The binder covers a patch of a eukaryotic serine/threonine-protein phosphatase built mostly from loops, with short helical stretches alongside, where aromatic and aliphatic side chains lie among acids and arginines. The binder is a nanobody, numbered sequentially along its chain rather than by an antibody scheme. All structures and all gains or losses in binding are computed, and none has been checked by experiment.

Target sequence: MAPLDLDKYVEIARLCKYLPENDLKRLCDYVCDLLLEESNVQPVSTPVTVCGDIHGQFYDLCELFRTGGQVPDTNYIFMGDFVDRGYYSLETFTYLLALKAKWPDRITLLRGNHESRQITQVYGFYDECQTKYGNANAWRYCTKVFDMLTVAALIDEQILCVHGGLSPDIKTLDQIRTIERNQEIPHKGAFCDLVWSDPEDVDTWAISPRGAGWLFGAKVTNEVKLRTKFALALFCLDSHFPSLAVAGLISIQNII

Starting nanobody: EVQLVESGGGTVQPGGSLRLSCEVSGTDFHMDSHGWDRQAPGKQRELVATILIFGDTEYADSVKGRFAISRDKDKNTVYLEMNNLKPEDTAVYYCDVNERDRRSIRFKKSWGQGTQVTVSS

A model of the two together, with the target as the first chain:
């Protein structure tokens, strides 16, 4: 079997082009193997740049790299929500996968609530794959990758990054580490909460108006910080601003 | 800016049917929950139906089995099918959206201007 030409994949993706279907399958399988070795709480060292929602905004991703630096020169955490809403979700995700494949130690991909079968069937990515390839195979290859994406990152053992927020079922980082992530995101429970919860001006916990995850308040955040001694970083709070894809770019040089 | 435009109201005899429509813009339609409220003269506004992001629906007891909420993701449109209408269903019906307010980082419910439904003998 011929080895993957990762340089070629990065160059194709950089031009906002999607790969031939078989090449996408091979890239997805390769990245799945890489992600198998990552933990549910992936350790990351500073300096690192943390990026929020992209939602298929390919040219905003390119601008993010111009502003924040190119992979591998800059170390990145992407906080999920790579697909849906935007016109170029396939090209955007392919570019991130190619970069991950080529420089696995310089890019960390977290799972957002949009990296799921149910959400992508409703919110654009499935239809995009059908239109561009004429079948659902590309979508199936990508959803296998979604299931392998890590749930959280821990920067310098001090800052916990998670797409959505906290869960009443999670008191310790070890409870995140024991989640079986290789599945569709459930509609309830701890895994669901980590990608669907929202912070809110409430005392502790409240039922989420979305019907997924929880609302959590400052007392919950403070309790977790005291119990774990880690700060919490939530960078996807404003997923309702689709035209502001680079708004979540935060460079973290050191933690003193 | 959030805009909700209701249509489909009117006058109907008891036992009749109506279908309300609501076009939603200025929000992230597919990530929000949607619903219908109603307000009869001299009464408080009440929640009638809700559809959550995964498609689960909830109804007020007074309309359960007679009303059905649905939506069309391609048209950013929410529907309320009302069957076997009764005089007590007479009200102004408001479409609602419960969205994540980016400025206050909290959920905010917004309503349209409403559409009148009158059920009369």

Each trial mutates the incumbent, the best design so far. Mutated residues belong to the nanobody, and the partners they contact belong to the target.

Trial 1 is His30→Phe + Ile105→Leu. In CDR1, His30 rests against target Tyr123 and hydrogen-bonds to it through the backbone, while Ile105 in CDR3 grazes Pro199 and Glu200. The pair is predicted to boost binding and becomes the incumbent. Phe30 keeps both interactions and adds Val122, whereas Leu105 stays peripheral. A nonpolar ring plausibly suits this hydrophobic patch, though neither mutation is tested alone.

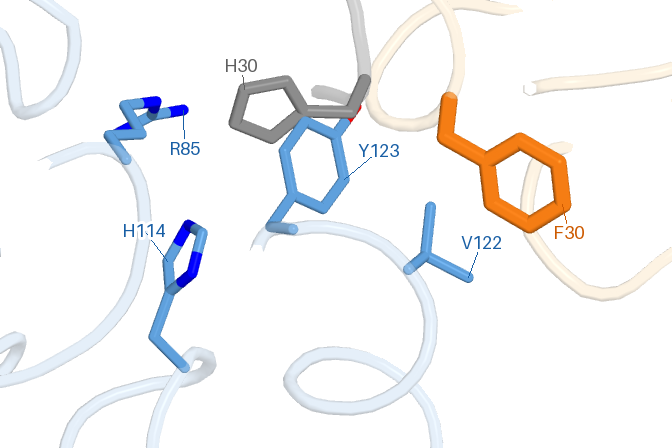
His30→Phe near target Arg85, His114, Val122 and Tyr123, with the old side chain gray, the new one orange and target residues blue. Throughout, dashed lines are the polar contacts of just the one model drawn; the description keeps to bonds found in a majority of the models.

Trial 2 is Arg100→Tyr in CDR3. The arginine forms salt bridges with target Asp198 and Glu200 and a hydrogen bond to the Pro199 backbone, but lies near the like charge of Arg210. The variant scores level with the incumbent and is not kept. Tyr100 retains the hydrogen bond and lies against Asp198 and Pro199. Packing and relief from repulsion may offset the lost salt bridges.

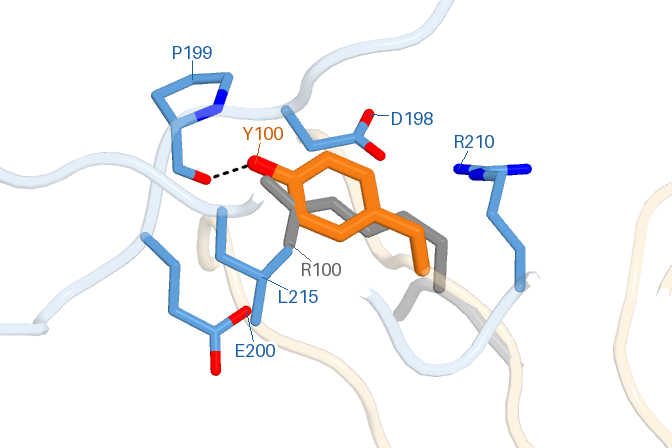
Arg100→Tyr beside target Asp198, Pro199, Glu200 and Arg210.

Trial 3 combines Phe30→Gln + Phe54→Tyr + Arg100→His + Arg102→Ser. Phe30 covers target Val122 and Tyr123, and Phe54 in CDR2 sits among Gln118, His187, Trp196 and Ala212. Arg100 bridges the two acids, and Arg102 leans on Asp238. The set scores far below the incumbent. Gln30 and Tyr54 keep their partners, with Tyr54 adding a hydrogen bond to Trp196, but His100 loses the salt bridges and the Pro199 bond, and Ser102 hardly reaches the target. Weaker CDR3 contacts and added polarity at hydrophobic sites could both contribute.

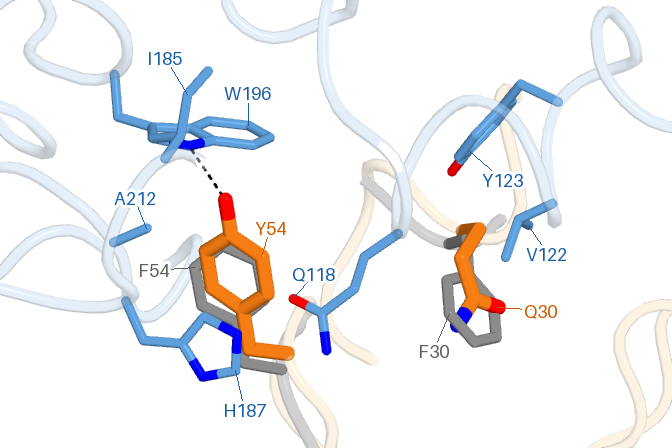
Phe54→Tyr and Phe30→Gln with target Gln118, Val122, Tyr123, His187, Trp196 and Ala212.

Trial 4 is Asp28→Tyr + Arg102→Lys. Asp28 in CDR1 is salt-bridged to target Arg85, and Arg102 touches Asp238. Predicted binding is essentially unchanged, so the incumbent stays. Tyr28 lies against Arg85 and makes a backbone hydrogen bond with Tyr123, perhaps making up for the salt bridge. Lys102 leaves Asp238 and sits near the positive Arg85.

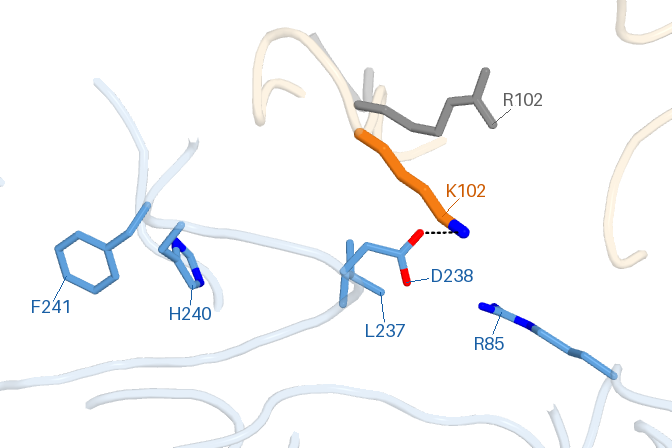
Arg102→Lys near target Arg85, Asp238, His240 and Phe241.

Trial 5 pairs Phe30→Arg + Leu52→Gly. Phe30 covers target Val122 and Tyr123, while Leu52 in CDR2 lies over Arg210 and Gly211. Together they are predicted to diminish binding sharply. No reliable pose emerges, so the new contacts are unknown. Charging one nonpolar contact while deleting another is a likely cause.

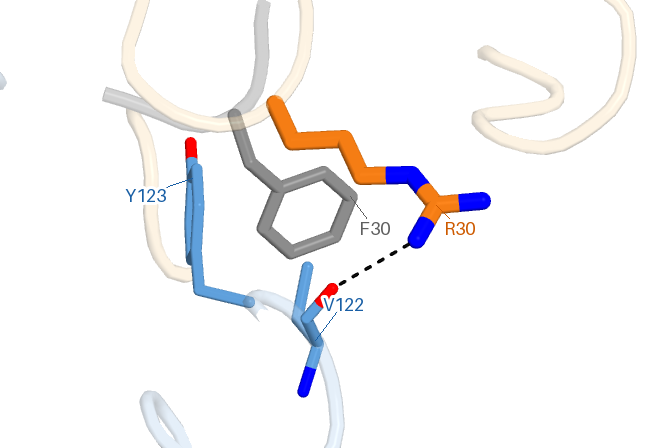
Phe30→Arg with target Val122 and Tyr123.

Trial 6 is Ile53→Leu in CDR2. The isoleucine contacts target Trp196, Arg210 and Ala212, and its backbone hydrogen-bonds to that of Arg210. This mutation scores above the incumbent and is carried forward. Leu53 gives up Ala212 but keeps the rest, and CDR1 gains contacts: Asp28 bonds to Tyr123, Phe30 reaches Ile119 and Met31 meets His114. Moving the side chain's branch point outward may let the neighboring loop settle closer.

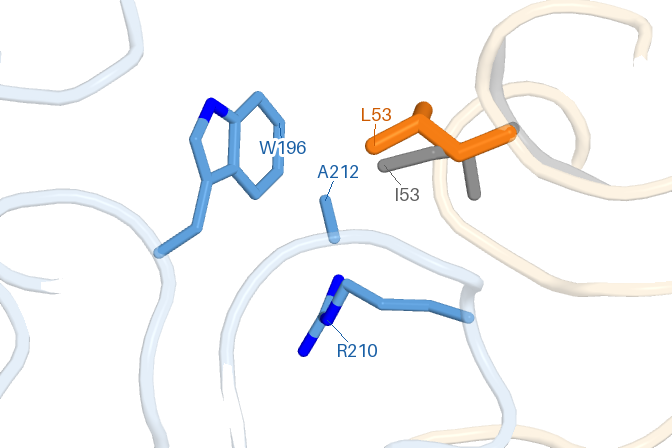
Ile53→Leu with target Trp196, Arg210 and Ala212.

Trial 7 is Phe29→Ala + Phe107→Leu. Phe29 only brushes target Tyr123, whereas Phe107 in CDR3 nestles among Asp198, Pro209, Arg210 and Leu215. The result scores below the incumbent. Ala29 makes no lasting contact, Leu107 misses Leu215, and the pose shifts, taking Phe30 off Ile119 and Val122. Either a poorer fit at 107 or lost support within CDR1 could be responsible.

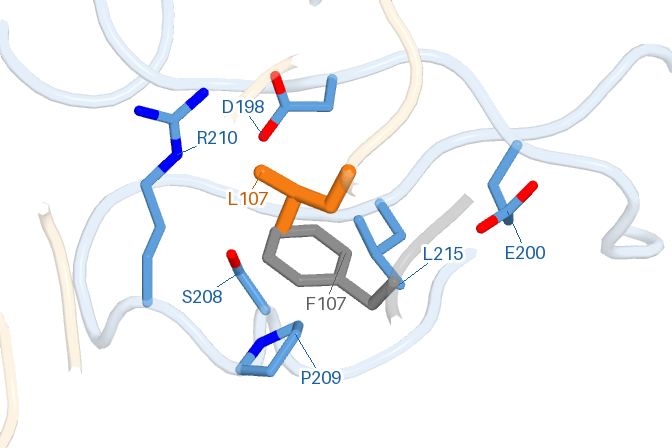
Phe107→Leu among target Asp198, Pro209, Arg210 and Leu215.

Trial 8 is Asp28→Pro + Phe107→Tyr. Asp28 now engages both target Arg85 and Tyr123, and Phe107 fills its site beside Pro209. A large drop in binding is predicted. Pro28 loses the salt bridge and hydrogen bond. Tyr107 stays on Pro209 and Leu215 but trades packing for hydrogen bonds at Asp198 and Arg210. Those bonds evidently do not rescue the pair, and proline may also distort CDR1.

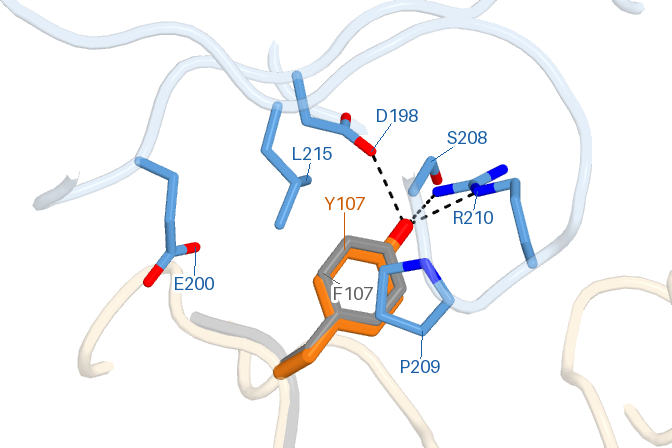
Phe107→Tyr with target Asp198, Pro209, Arg210 and Leu215.

Trial 9 makes Asp28→Glu + Phe54→Thr. Asp28 holds target Arg85 and Tyr123, and Phe54 occupies the site by His187 and Trp196. The variant falls far below the incumbent, and the complex cannot be modelled with confidence. Glutamate preserves the charge, so losing the ring at 54 is the more obvious suspect, but the longer acid could also fit badly.

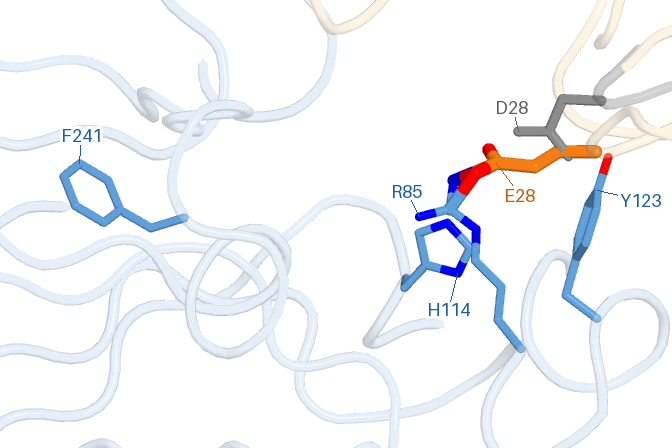
Asp28→Glu near target Arg85, His114, Tyr123 and Phe241.

Trial 10 is Phe107→His alone, replacing the ring that touches target Asp198, Pro209, Arg210 and Leu215. It is predicted to diminish binding. His107 keeps Pro209 and Leu215 and makes a backbone hydrogen bond with Glu200, but no longer packs against Asp198 or Arg210. The smaller, more polar ring probably fills the site less well.

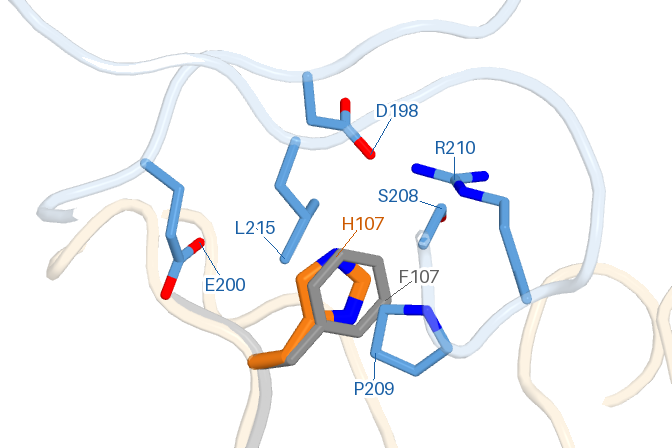
Phe107→His with target Asp198, Glu200, Pro209, Arg210 and Leu215.

Trial 11 is Arg100→Asn, at the residue linking target Asp198, Pro199 and Glu200. It scores below the incumbent. Asn100 only skims Asp198 and Arg210. Since uncharged tyrosine was tolerated earlier, the likely shortfall is reach and contact area more than charge alone.

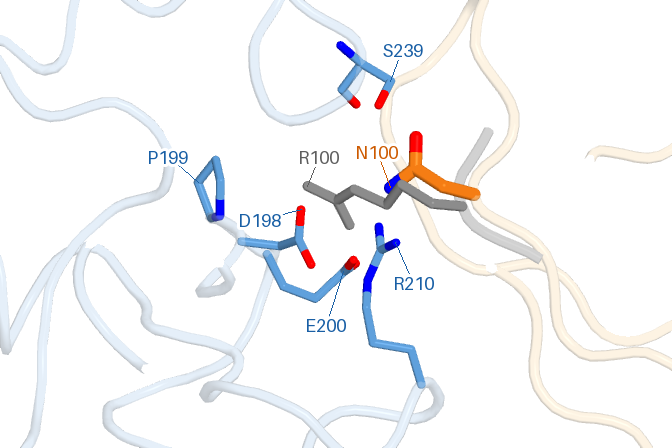
Arg100→Asn near target Asp198, Pro199, Glu200 and Arg210.

Trial 12 is Phe107→Asn, again changing the ring that spans target Asp198, Pro209, Arg210 and Leu215. The incumbent scores above this variant. Asn107 hydrogen-bonds to Glu200, but of the original packing only Pro209 remains. As with histidine, polar bonds seem a poor exchange for broad nonpolar contact.

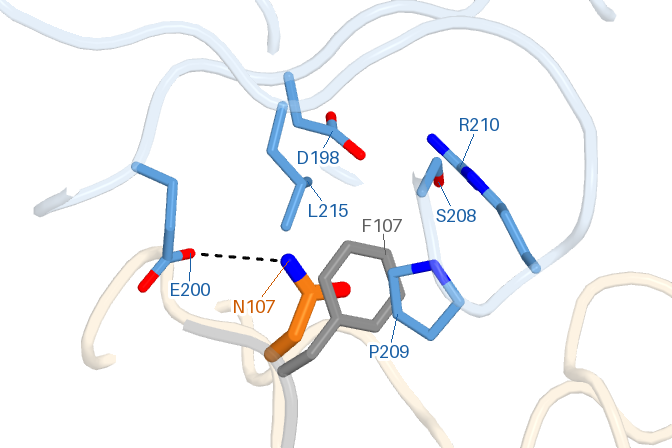
Phe107→Asn with target Glu200, Pro209, Arg210 and Leu215.

Trial 13 combines Leu52→Tyr + Asn98→His + Arg102→Tyr + Arg106→Lys. Leu52 covers target Arg210 and Gly211. In CDR3, Asn98 touches Pro209, Arg102 meets Asp238 close to the like-charged Arg85, and Arg106 touches Glu200 and forms a salt bridge with Asp201. The combination is predicted to boost binding, and all four mutations enter the incumbent. Tyr52 and His98 keep the same partners, and Lys106 keeps Glu200 without the salt bridge. Tyr102 spreads across Asp238, Ser239 and Phe241 and removes the repulsion. That is an appealing explanation, but no variant isolates it.

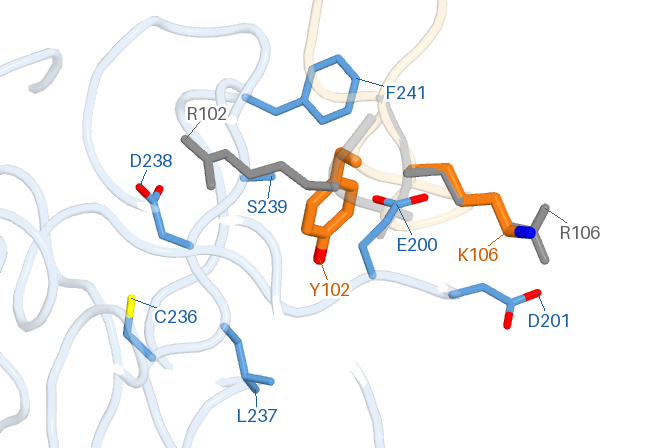
Arg102→Tyr and Arg106→Lys with target Glu200, Asp201, Asp238, Ser239 and Phe241.

Trial 14 is Tyr102→Gly + Phe107→Gly. One ring lies on target Asp238, Ser239 and Phe241, the other in the site around Pro209 and Leu215. The pair scores far below the incumbent. Neither glycine holds a contact, and Arg100 loses its packing on Asp198 and its bond to Pro199. Leu105 picks up Asp198 and Glu200, apparently too little for a loop that is now barer and probably more flexible.

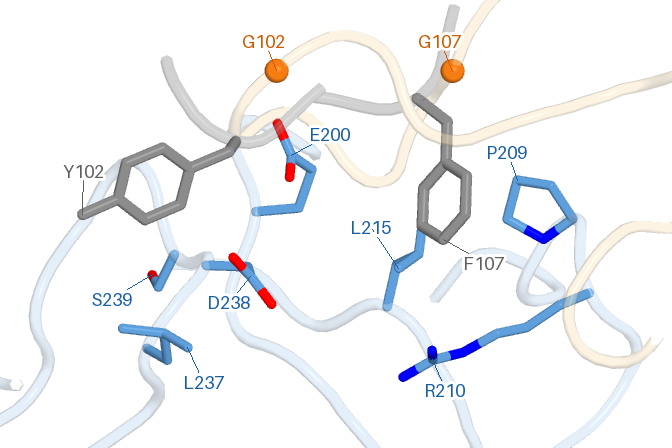
Phe107→Gly and Tyr102→Gly with target Pro209, Arg210, Leu215, Asp238 and Ser239.

Trial 15 is Leu53→Met + Phe54→Gly. Leu53 touches target Trp196 and Arg210, and Phe54 contacts Gln118, His187, Trp196 and Ala212. The mutations are predicted to diminish binding greatly. Met53 reproduces leucine's contacts, including the backbone bond, while Gly54 loses its hold on the target. This points toward the missing ring, although methionine is not tested separately.

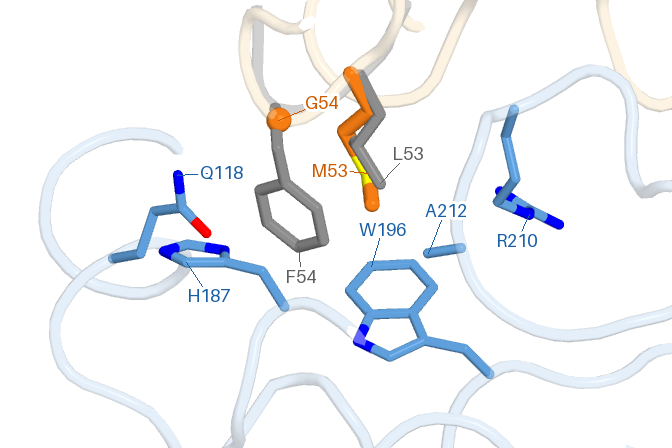
Leu53→Met and Phe54→Gly with target Gln118, His187, Trp196, Arg210 and Ala212.

Trial 16 is Asp28→Phe. The aspartate pairs with target Arg85, hydrogen-bonds to Tyr123 and touches His240. The mutant scores below the incumbent. Phe28 contacts only Arg85, and Phe30 slips off Ile119. Tyr28 also lacked the salt bridge yet was tolerated in an earlier design alongside Lys102, where it bonded to Tyr123. The cost may therefore come from losing both polar links at once.

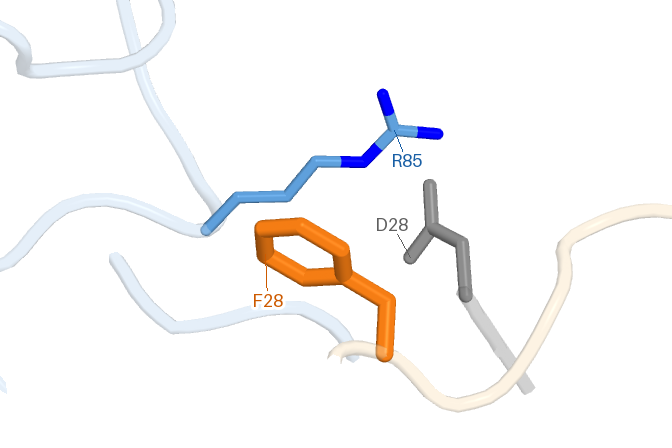
Asp28→Phe beside target Arg85, with the old binder laid onto the new pose.

The best design is the one from trial 13, carrying His30→Phe + Leu52→Tyr + Ile53→Leu + Asn98→His + Arg102→Tyr + Ile105→Leu + Arg106→Lys. It scores far above the starting nanobody, and its interface is predicted with moderate confidence.

Final nanobody: EVQLVESGGGTVQPGGSLRLSCEVSGTDFFMDSHGWDRQAPGKQRELVATIYLFGDTEYADSVKGRFAISRDKDKNTVYLEMNNLKPEDTAVYYCDVHERDYRSLKFKKSWGQGTQVTVSS

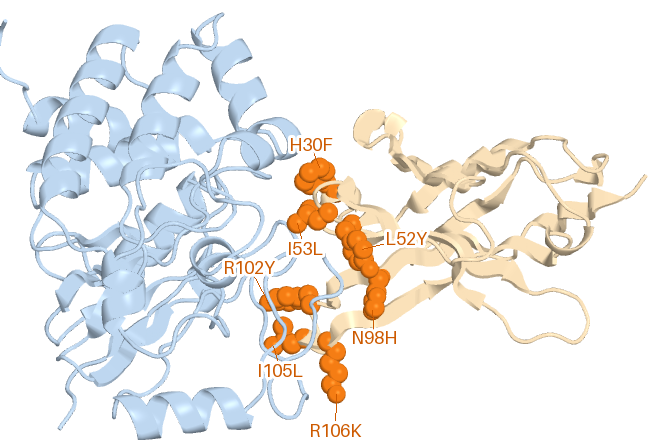
The final complex, with the target pale blue, the binder pale orange and side chains that differ from the start as orange spheres.

On this target, the predictions favor nonpolar packing from all three CDRs, supported by a few polar links. In CDR1 they favor Phe30 over target Ile119, Val122 and Tyr123, with Met31 alongside and Asp28 joining Arg85 and Tyr123. In CDR2 they favor Leu53 against target Trp196, its backbone bonded to Arg210, and Phe54 beside His187. In CDR3 they favor phenylalanine at 107 for the site around target Pro209 and Leu215, and a large residue, arginine or tyrosine, at 100 to reach Asp198 and Pro199. Tyrosines at 52 and 102 belong to the best design, though the evidence for them, as for positions 30 and 54, comes only from combined mutations. The predictions argue against shrinking the side chains at 54, 100 or 107, trading their packing for polar groups, or leaving position 28 without a polar link to the target.